The target was a VapC toxin family PIN domain ribonuclease from Acidobacteriota.

Target sequence: MSSFVLDNSISAAWCFQDQSTDYTEAVLGSLIAGAEAIVPAIWKLELANALVVAERRKKIAPEKSARFLRDLQQFAISMDLDGLEYVFATVLEHARLYHRSVYDASYLELAHRRRLPLATKDEPLLQAAKTLGISAFQP

Starting binder: QDFAELRVKQLIKYFKKNNVTADEAKKYSKFNSDFLKKAAKAYIELKENGDDDDLDDDELIKLILKAAK

Structure prediction before any mutation:
């Protein structure tokens, strides 16, 4: 069983076709094949916010958002709550060092502490991960 | 439909890559949803009957998606 840290840039692309790439589809393929995604607590807020913003802009109906969230429950996506202990320490420190938001730094902290690869479309986040010795997830 | 379609597309890719048989698909415990189980069954039945030989990928996905609903 392979495990990886899932950035919201990937999960949002499963809902919004204009954000879809071969890579985001391949990451979904890993979940179909039985891989486990690990996410920080902020992931749920980011995904919910992406859906609300898209609904306000008339890009998606609320019924389709609800269906997407229900269908997403079919996959092994587990929340890591341990990272909350490091928000004012390691997460904040990494956000400053790599000039990223604390939200992005939460993914870095999780991937680093769990020694897991990171799945993301965000190139600056991936470069920060590289500096920390975190690999890009290869589906 | 788009997320349902993406899941079916990735399921087909997984089954082709791993050469999954009908018996293996019936016992495949990693599918936690009725939708994916139905899609797997539909794909295997098409393959056993040879009905997939004349279908392009888009046609195959649509047929399986309809059967899985």
């Amino acid at each position: 069983m392979s495990s990886f840290v899932l950035d919201n840039s990937i999960s949002a692309a499963w809902c919004f076709q204009d954000q879809s790439t071969d890579y985001t589809e391949a990451v979904l393929g890993s979940l179909i094949a039985g891989a486990e995604a690990i996410v920080p607590a902020i992931w749920k807020l980011e995904l919910a916010n992406a859906l609300v913003v898209a609904e306000r802009r008339k890009k998606i109906a609320p019924e389709k958002s609800a269906r997407f969230l229900r269908d997403l429950q079919q996959f092994a996506i587990s929340m890591d709550l341990d990272g909350l202990e490091y928000v004012f320490a390691t997460v904040l420190e990494h956000a400053r060092l790599y000039h990223r938001s604390v939200y992005d730094a939460s993914y870095l902290e999780l991937a680093h502490r769990r020694r897991l690869p990171l799945a993301t479309k965000d190139e600056p986040l991936l470069q920060a991960a590289k500096t920390l010795g975190i690999s890009a997830f290869q589906p | 439909q788009d997320f349902a379609e993406l899941r079916v597309k990735q399921l087909i890719k997984y089954f082709k890559k791993n050469n999954v048989t009908a018996d293996e698909a019936k016992k495949y415990s990693k599918f936690n949803s009725d939708f994916l189980k139905k899609a797997a069954k539909a794909y295997i039945e098409l393959k056993e009957n040879g009905d997939d030989d004349d279908l392009d990928d888009d046609e195959l996905i649509k047929l399986i998606l309809k059967a899985a609903k």

All structures, and the effect of every sequence change, were predicted by a model rather than measured.

## Mutant 1: F3Y, R7N, Y14H

Three residues changed on the binder's first helix. F3 had nestled among target W14, L28, F68, D71, L72 and F75, and Y14 had rested on target A33. R7 had lain against target D71 and F75, with a salt bridge to D71 and a hydrogen bond to Q74.

The mutant ranked far below the starting design, which remained the incumbent, or best design so far. The model could not place it reliably. A hydroxyl entering a mostly hydrophobic pocket was one possible cause, though the changes could not be separated.

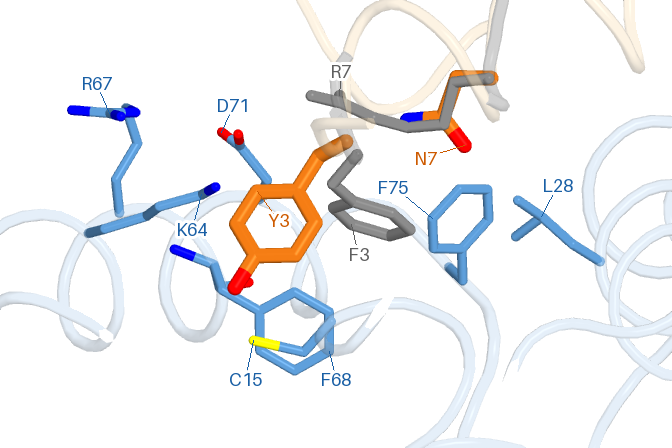
F3Y and R7N overlaid on the incumbent's pose near target F68, D71 and F75, with old side chains gray, new ones orange and target residues blue. In every panel, a dashed line is a polar contact in that particular model; the description keeps to bonds found in a majority of the models.

## Mutant 2: L11I, Y28D, S33L

Binder L11, on helix 1, had touched target I32, while Y28, on helix 2, had no lasting contact. The binder's loop residue S33 had leaned on target Q74 and hydrogen-bonded to it.

Binding became far less likely, by the model, and no trustworthy complex emerged. Isoleucine and aspartate both suit helices less well than the residues they replaced, so the binder's own fold may have suffered.

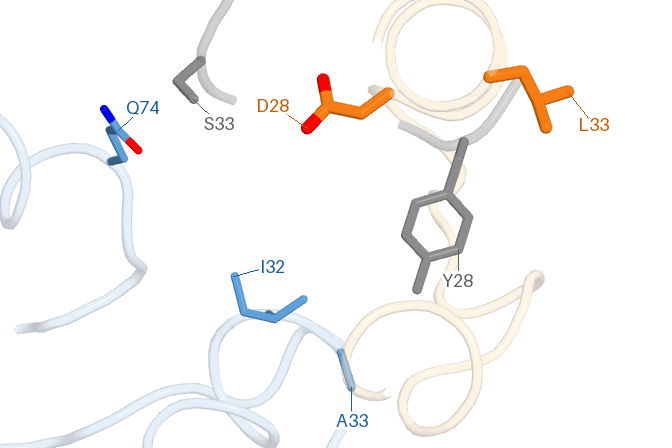
S33L and Y28D overlaid on the incumbent's pose, with target I32, A33 and Q74.

## Mutant 3: S33G

This change removed the binder's loop side chain that had hydrogen-bonded to target Q74.

The ranking was essentially unchanged, and the incumbent stayed. G33 made no persistent contact with the target, which suggested that the serine's hydrogen bond was worth little, as is common where water can take its place.

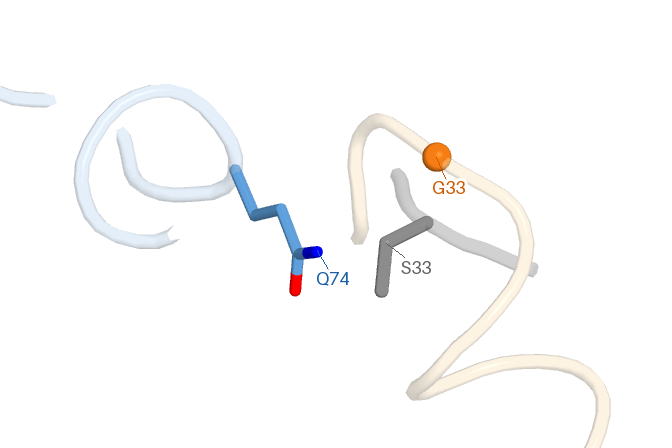
The binder's S33G change beside target Q74.

## Mutant 4: Q1M, Q10E, N32Y

In the binder's loops, Q1 had grazed target R67 and N32 had grazed target Q74. On helix 1, Q10 had sat against target E25, L28 and G29.

Together the changes were expected to hurt badly, and the binder's position became uncertain. A glutamate beside target E25 could have introduced charge repulsion, but either loop change might also have been responsible.

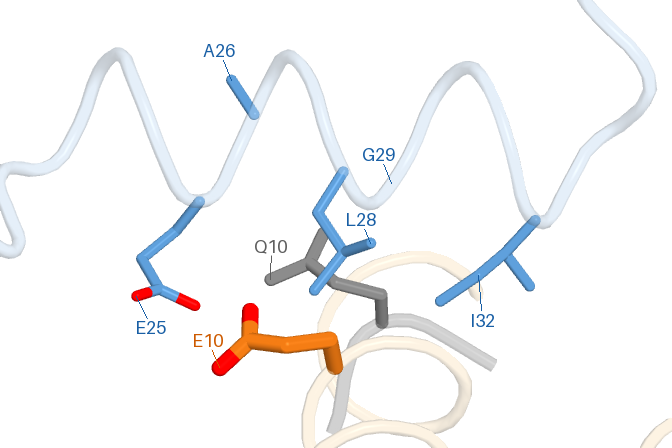
Q10E with target E25, L28 and G29.

## Mutant 5: F3I, R7N, Q10M

All three changes fell on the binding face of helix 1. F3 had filled the target pocket around W14 and F68, R7 had paired with target D71, and Q10 had covered target E25, L28 and G29.

This mutant ranked far lower and gave no dependable contacts to inspect. It shared R7N and the loss of F3 with mutant 1, leaving both under suspicion. Isoleucine may have been a poor substitute for a broad, flat ring.

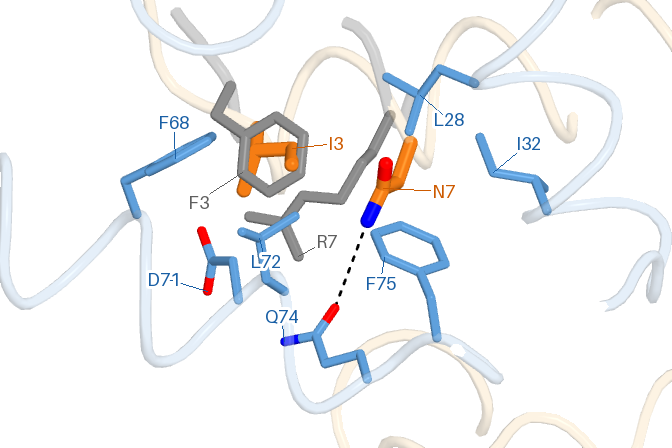
F3I and R7N among target L28, F68, D71, L72 and F75.

## Mutant 6: F3H

Only binder F3 changed, exchanging the ring held by target W14, L28, F68, D71, L72 and F75 for an imidazole.

Predicted binding was much weaker, and the model no longer settled on a docking arrangement. Here the loss could be assigned to position 3. Histidine is aromatic but smaller and more polar, so the pocket probably needed phenylalanine's hydrophobic surface as well as its flatness.

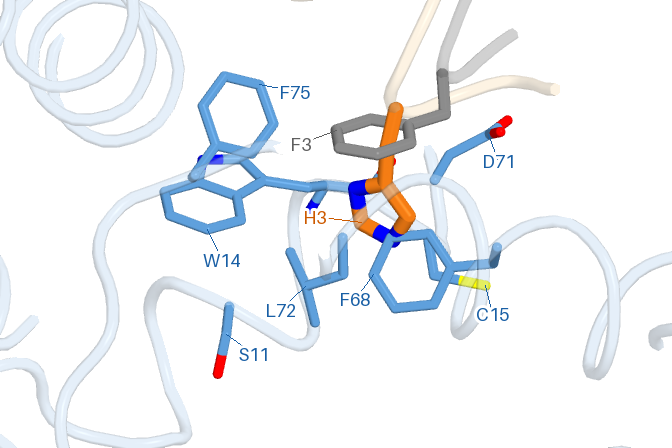
F3H overlaid on the incumbent's pose among target W14, F68, L72 and F75.

## Mutant 7: F3L, L6M, Q10S

These binder residues occupied successive turns of helix 1. F3 had sat in the pocket, L6 against target W14, E25 and L28, and Q10 against target E25, L28 and G29.

The combination fell far below the incumbent, without a credible bound structure. Although positions 3 and 6 stayed hydrophobic, their new shapes and the shorter serine may have left gaps along the helix.

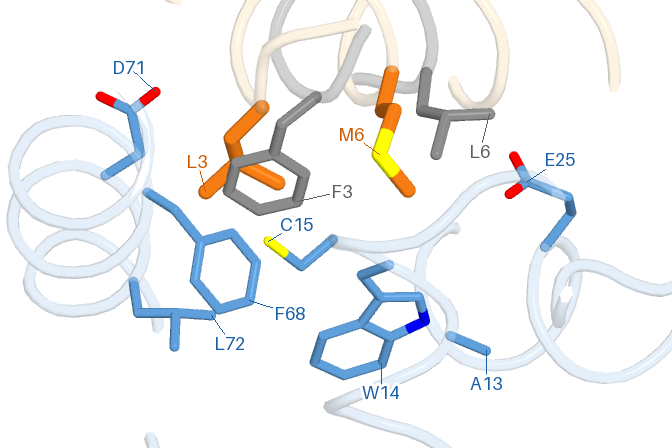
F3L and L6M near target W14, E25, F68 and L72.

## Mutant 8: F3E, K9H, Q10I

Alongside the pocket residue F3, this mutant replaced two helix 1 neighbours of target E25. K9 had formed a salt bridge with it, and Q10 had rested against it.

The model judged binding far less likely and left the placement unresolved. Burying a carboxylate near target D71 would probably be costly, and a mostly neutral histidine would be unlikely to preserve the salt bridge.

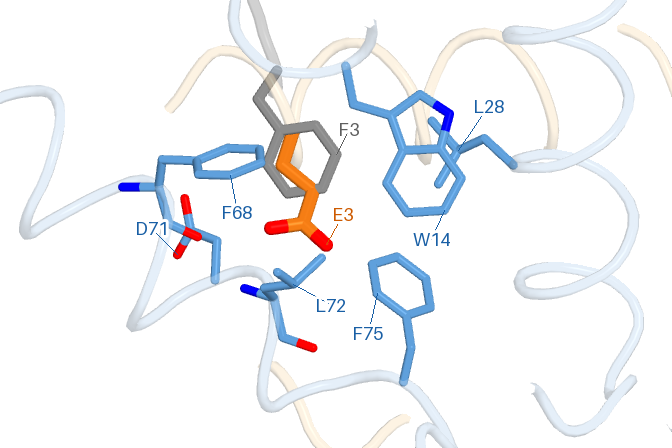
F3E overlaid on the incumbent's pose, surrounded by target W14, L28, F68, D71 and F75.

## Mutant 9: N32Y

One change from mutant 4 now appeared alone, at the binder loop residue that had brushed target Q74.

It ranked far lower, with no reliable complex. So slight an original contact did not explain the loss, although this loop may have been unable to accommodate a bulky ring. Mutant 4's result therefore could not be pinned on Q10E.

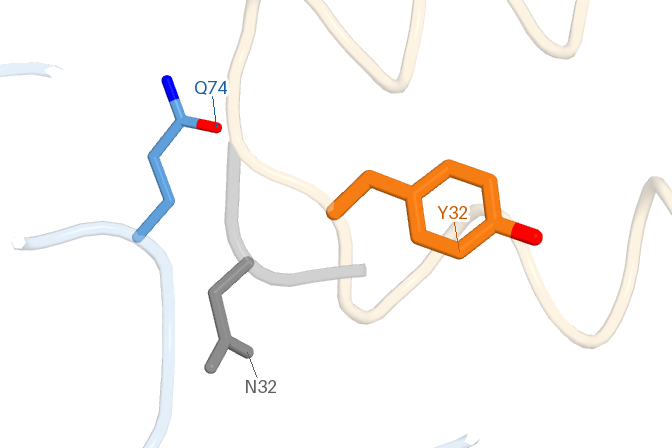
N32Y overlaid on the incumbent's pose next to target Q74.

## Mutant 10: R7Q, K9W, Q10L

On binder helix 1, R7 and K9 had made salt bridges to target D71 and E25, respectively. Q10 had lain over target E25, L28 and G29.

The mutant was predicted to bind much more weakly, and its orientation was uncertain. Removing two positive charges opposite acidic residues, while placing hydrophobic groups by target E25, may have spoiled the chemical match.

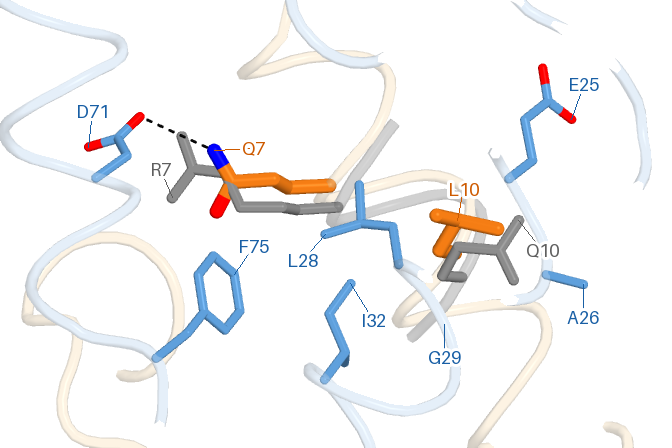
Q10L and R7Q with target E25, L28, D71 and F75.

## Mutant 11: R7Q, D56S, K69N

Binder R7 had engaged target D71, Q74 and F75. Neither D56, in a binder loop, nor the C-terminal K69 had held a steady contact.

This mutant ranked higher and became the incumbent, carrying all three changes forward. Q7 hydrogen-bonded to target D71 and stayed against F75, while N69 hydrogen-bonded to target R67. Binder L36 gained contact with target F75, and S56 remained unengaged. The new contacts may have helped, though no single change could be credited. The salt bridge at position 7 was evidently dispensable here, shifting suspicion in mutant 10 toward K9W and Q10L.

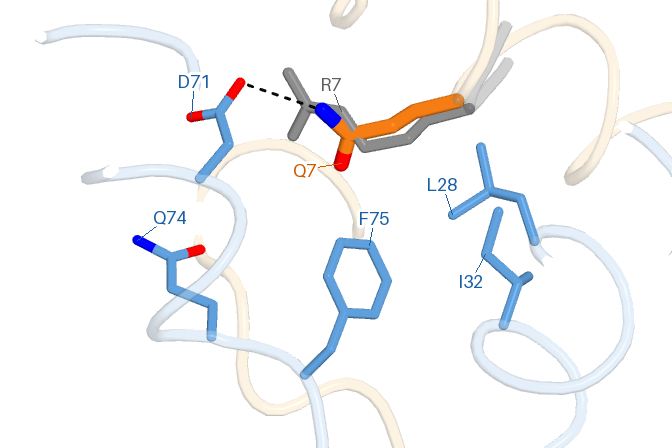
R7Q beside target D71, Q74 and F75.

## Mutant 12: L6F

The binder's helix 1 leucine had fitted against target W14, E25 and L28.

Replacing it was expected to hurt greatly, and the change was dropped. F6 still touched target W14 and E25, but left L28 and reached Q17 and S20. Binder S33 also gained a backbone hydrogen bond with target Q74. The ring seemed too large for the leucine's seat, and its added contacts apparently did not compensate.

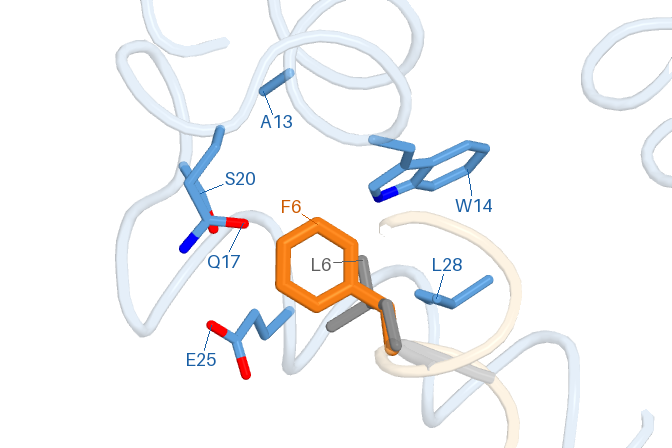
L6F among target W14, Q17, S20, E25 and L28.

## Mutant 13: Q1M, S33G, D54E

All three positions lay in binder loops. In the incumbent, S33 had rested on target Q74, while Q1 and D54 had no consistent target partner.

The model predicted tighter binding, and all three changes were kept. M1 made a backbone hydrogen bond with target Q17, G33 only skimmed target Q74, and E54 found no partner. Elsewhere, binder D2 formed a salt bridge with target K64, Q7 settled against target D71, and L36 made a backbone hydrogen bond with target Q74. Better seating of the N-terminus was a plausible reason. S33G had been neutral alone, but its share here was unknown.

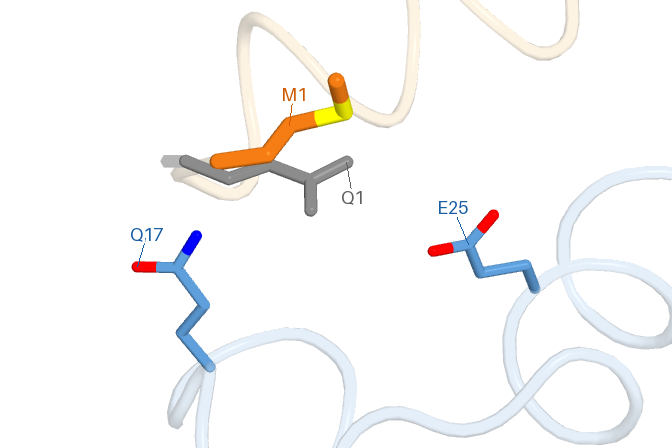
Q1M with target Q17 and E25.

## Mutant 14: N32Y

The change from mutant 9 returned on the updated incumbent, where binder N32 still only brushed target Q74.

This time it ranked higher and was carried forward. Y32 lay against target I32 and hydrogen-bonded to its backbone. Binder L36 gave up its contact with that isoleucine and its backbone hydrogen bond with target Q74. The neighbouring G33 may have freed the loop to position a ring it could not accommodate before, although the other accumulated changes could also have mattered.

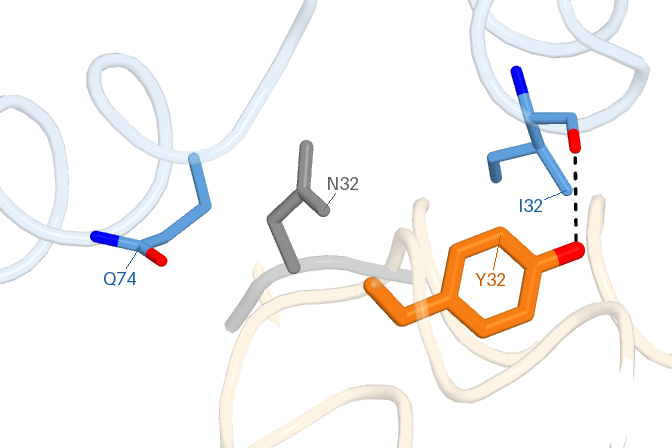
The binder's N32Y change beside target I32 and Q74.

## Mutant 15: M1F, F3L, F35L

Binder M1 had shared a backbone hydrogen bond with target Q17, and F3 had filled the pocket. F35, on helix 3, had only just reached target R67.

The mutant was far less likely to bind, by the model. F1 spread over target W14, C15, F16, Q17 and S20 and made a backbone hydrogen bond with K64. L3 stayed in the pocket but lost target F75. L35 made a backbone hydrogen bond with target Q74, and binder Q7 gained contacts with target Q74 and the D71 backbone.

Meanwhile, binder L6 lost target W14 and E25, and D2 left target K64 for a spot near the like-charged D71. The helix had probably shifted into a poorer fit.

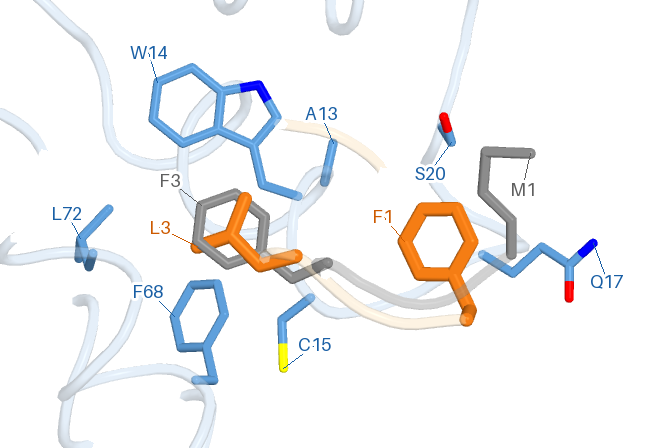
F3L and M1F near target W14, Q17, F68 and L72.

## Mutant 16: F3R, Y32I, L36F

Binder F3 had occupied the pocket, Y32 had held target I32 from the loop, and L36, on helix 3, had touched target F75.

The ranking dropped steeply, and no convincing complex was found. A charged arginine in the hydrophobic pocket was a likely cause, though isoleucine at binder position 32 also lacked the tyrosine's hydrogen-bonding hydroxyl.

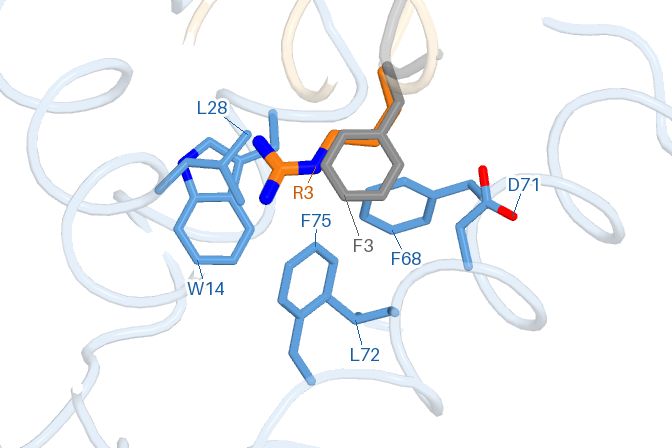
F3R overlaid on the incumbent's pose among target W14, L28, F68, L72 and F75.

## Mutant 17: Q7I

On binder helix 1, Q7 had hydrogen-bonded to target D71 and pressed against both D71 and F75.

The mutant was predicted to bind more weakly, so the incumbent stood. I7 kept only target F75. Binder F35 gained contact with target Q74, but the links from binder D2 to target K64 and from N69 to target R67 disappeared. Isoleucine probably suited the aromatic neighbour while offering the aspartate no polar partner.

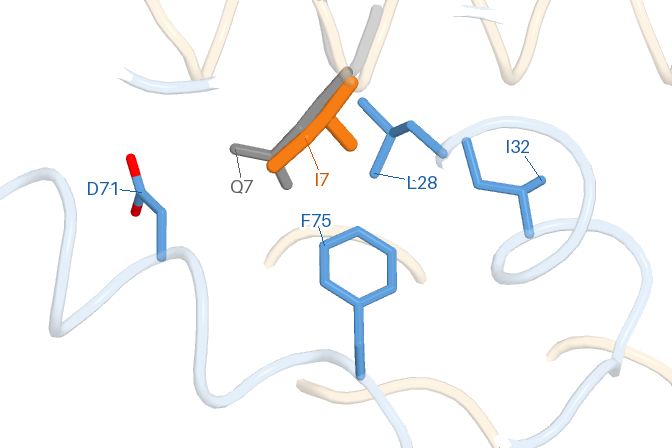
Q7I with target L28, I32, D71 and F75.

## The resulting design

Mutant 14 was the best overall. It carried Q1M, R7Q, N32Y, S33G, D54E, D56S and K69N, ranked far above the start, and had a confidently predicted interface.

Final binder: MDFAELQVKQLIKYFKKNNVTADEAKKYSKFYGDFLKKAAKAYIELKENGDDDELSDDELIKLILKAAN

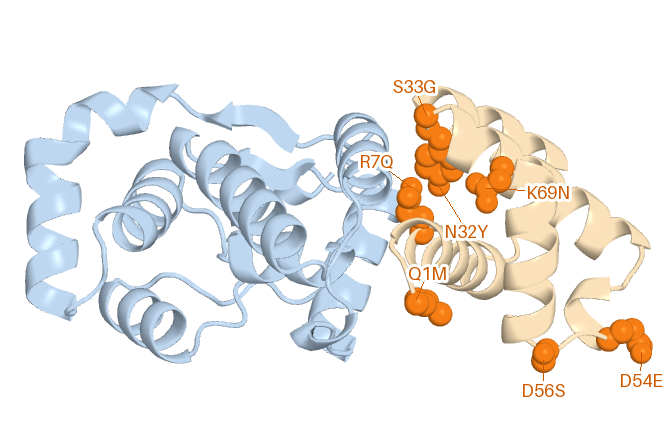
The whole final complex, with the target pale blue, the binder pale orange and side chains that differ from the start as orange spheres.

## What the predictions favored

The predictions favored an interface carried by binder helix 1, with phenylalanine at position 3 in the target pocket lined by W14, L28, F68, L72 and F75. Every mutant lacking it ranked far lower, though only histidine was tested alone. Position 6 preferred leucine to the larger phenylalanine, and position 7 suited a long polar side chain, such as glutamine, that reached both target D71 and F75.

Around this core, the best design paired binder D2 with target K64 and K9 with target E25, and rested Q10 on target L28, Y14 on target A33 and L36 on target F75. Its termini hydrogen-bonded to target Q17 and R67. None of these contributions was isolated. Tyrosine at binder position 32 was favored against target I32, but only in the later background that included G33.

The changes to avoid, by the model, were polar, charged or smaller residues at position 3, a bulky ring at position 6, and a side chain unable to hydrogen-bond at position 7.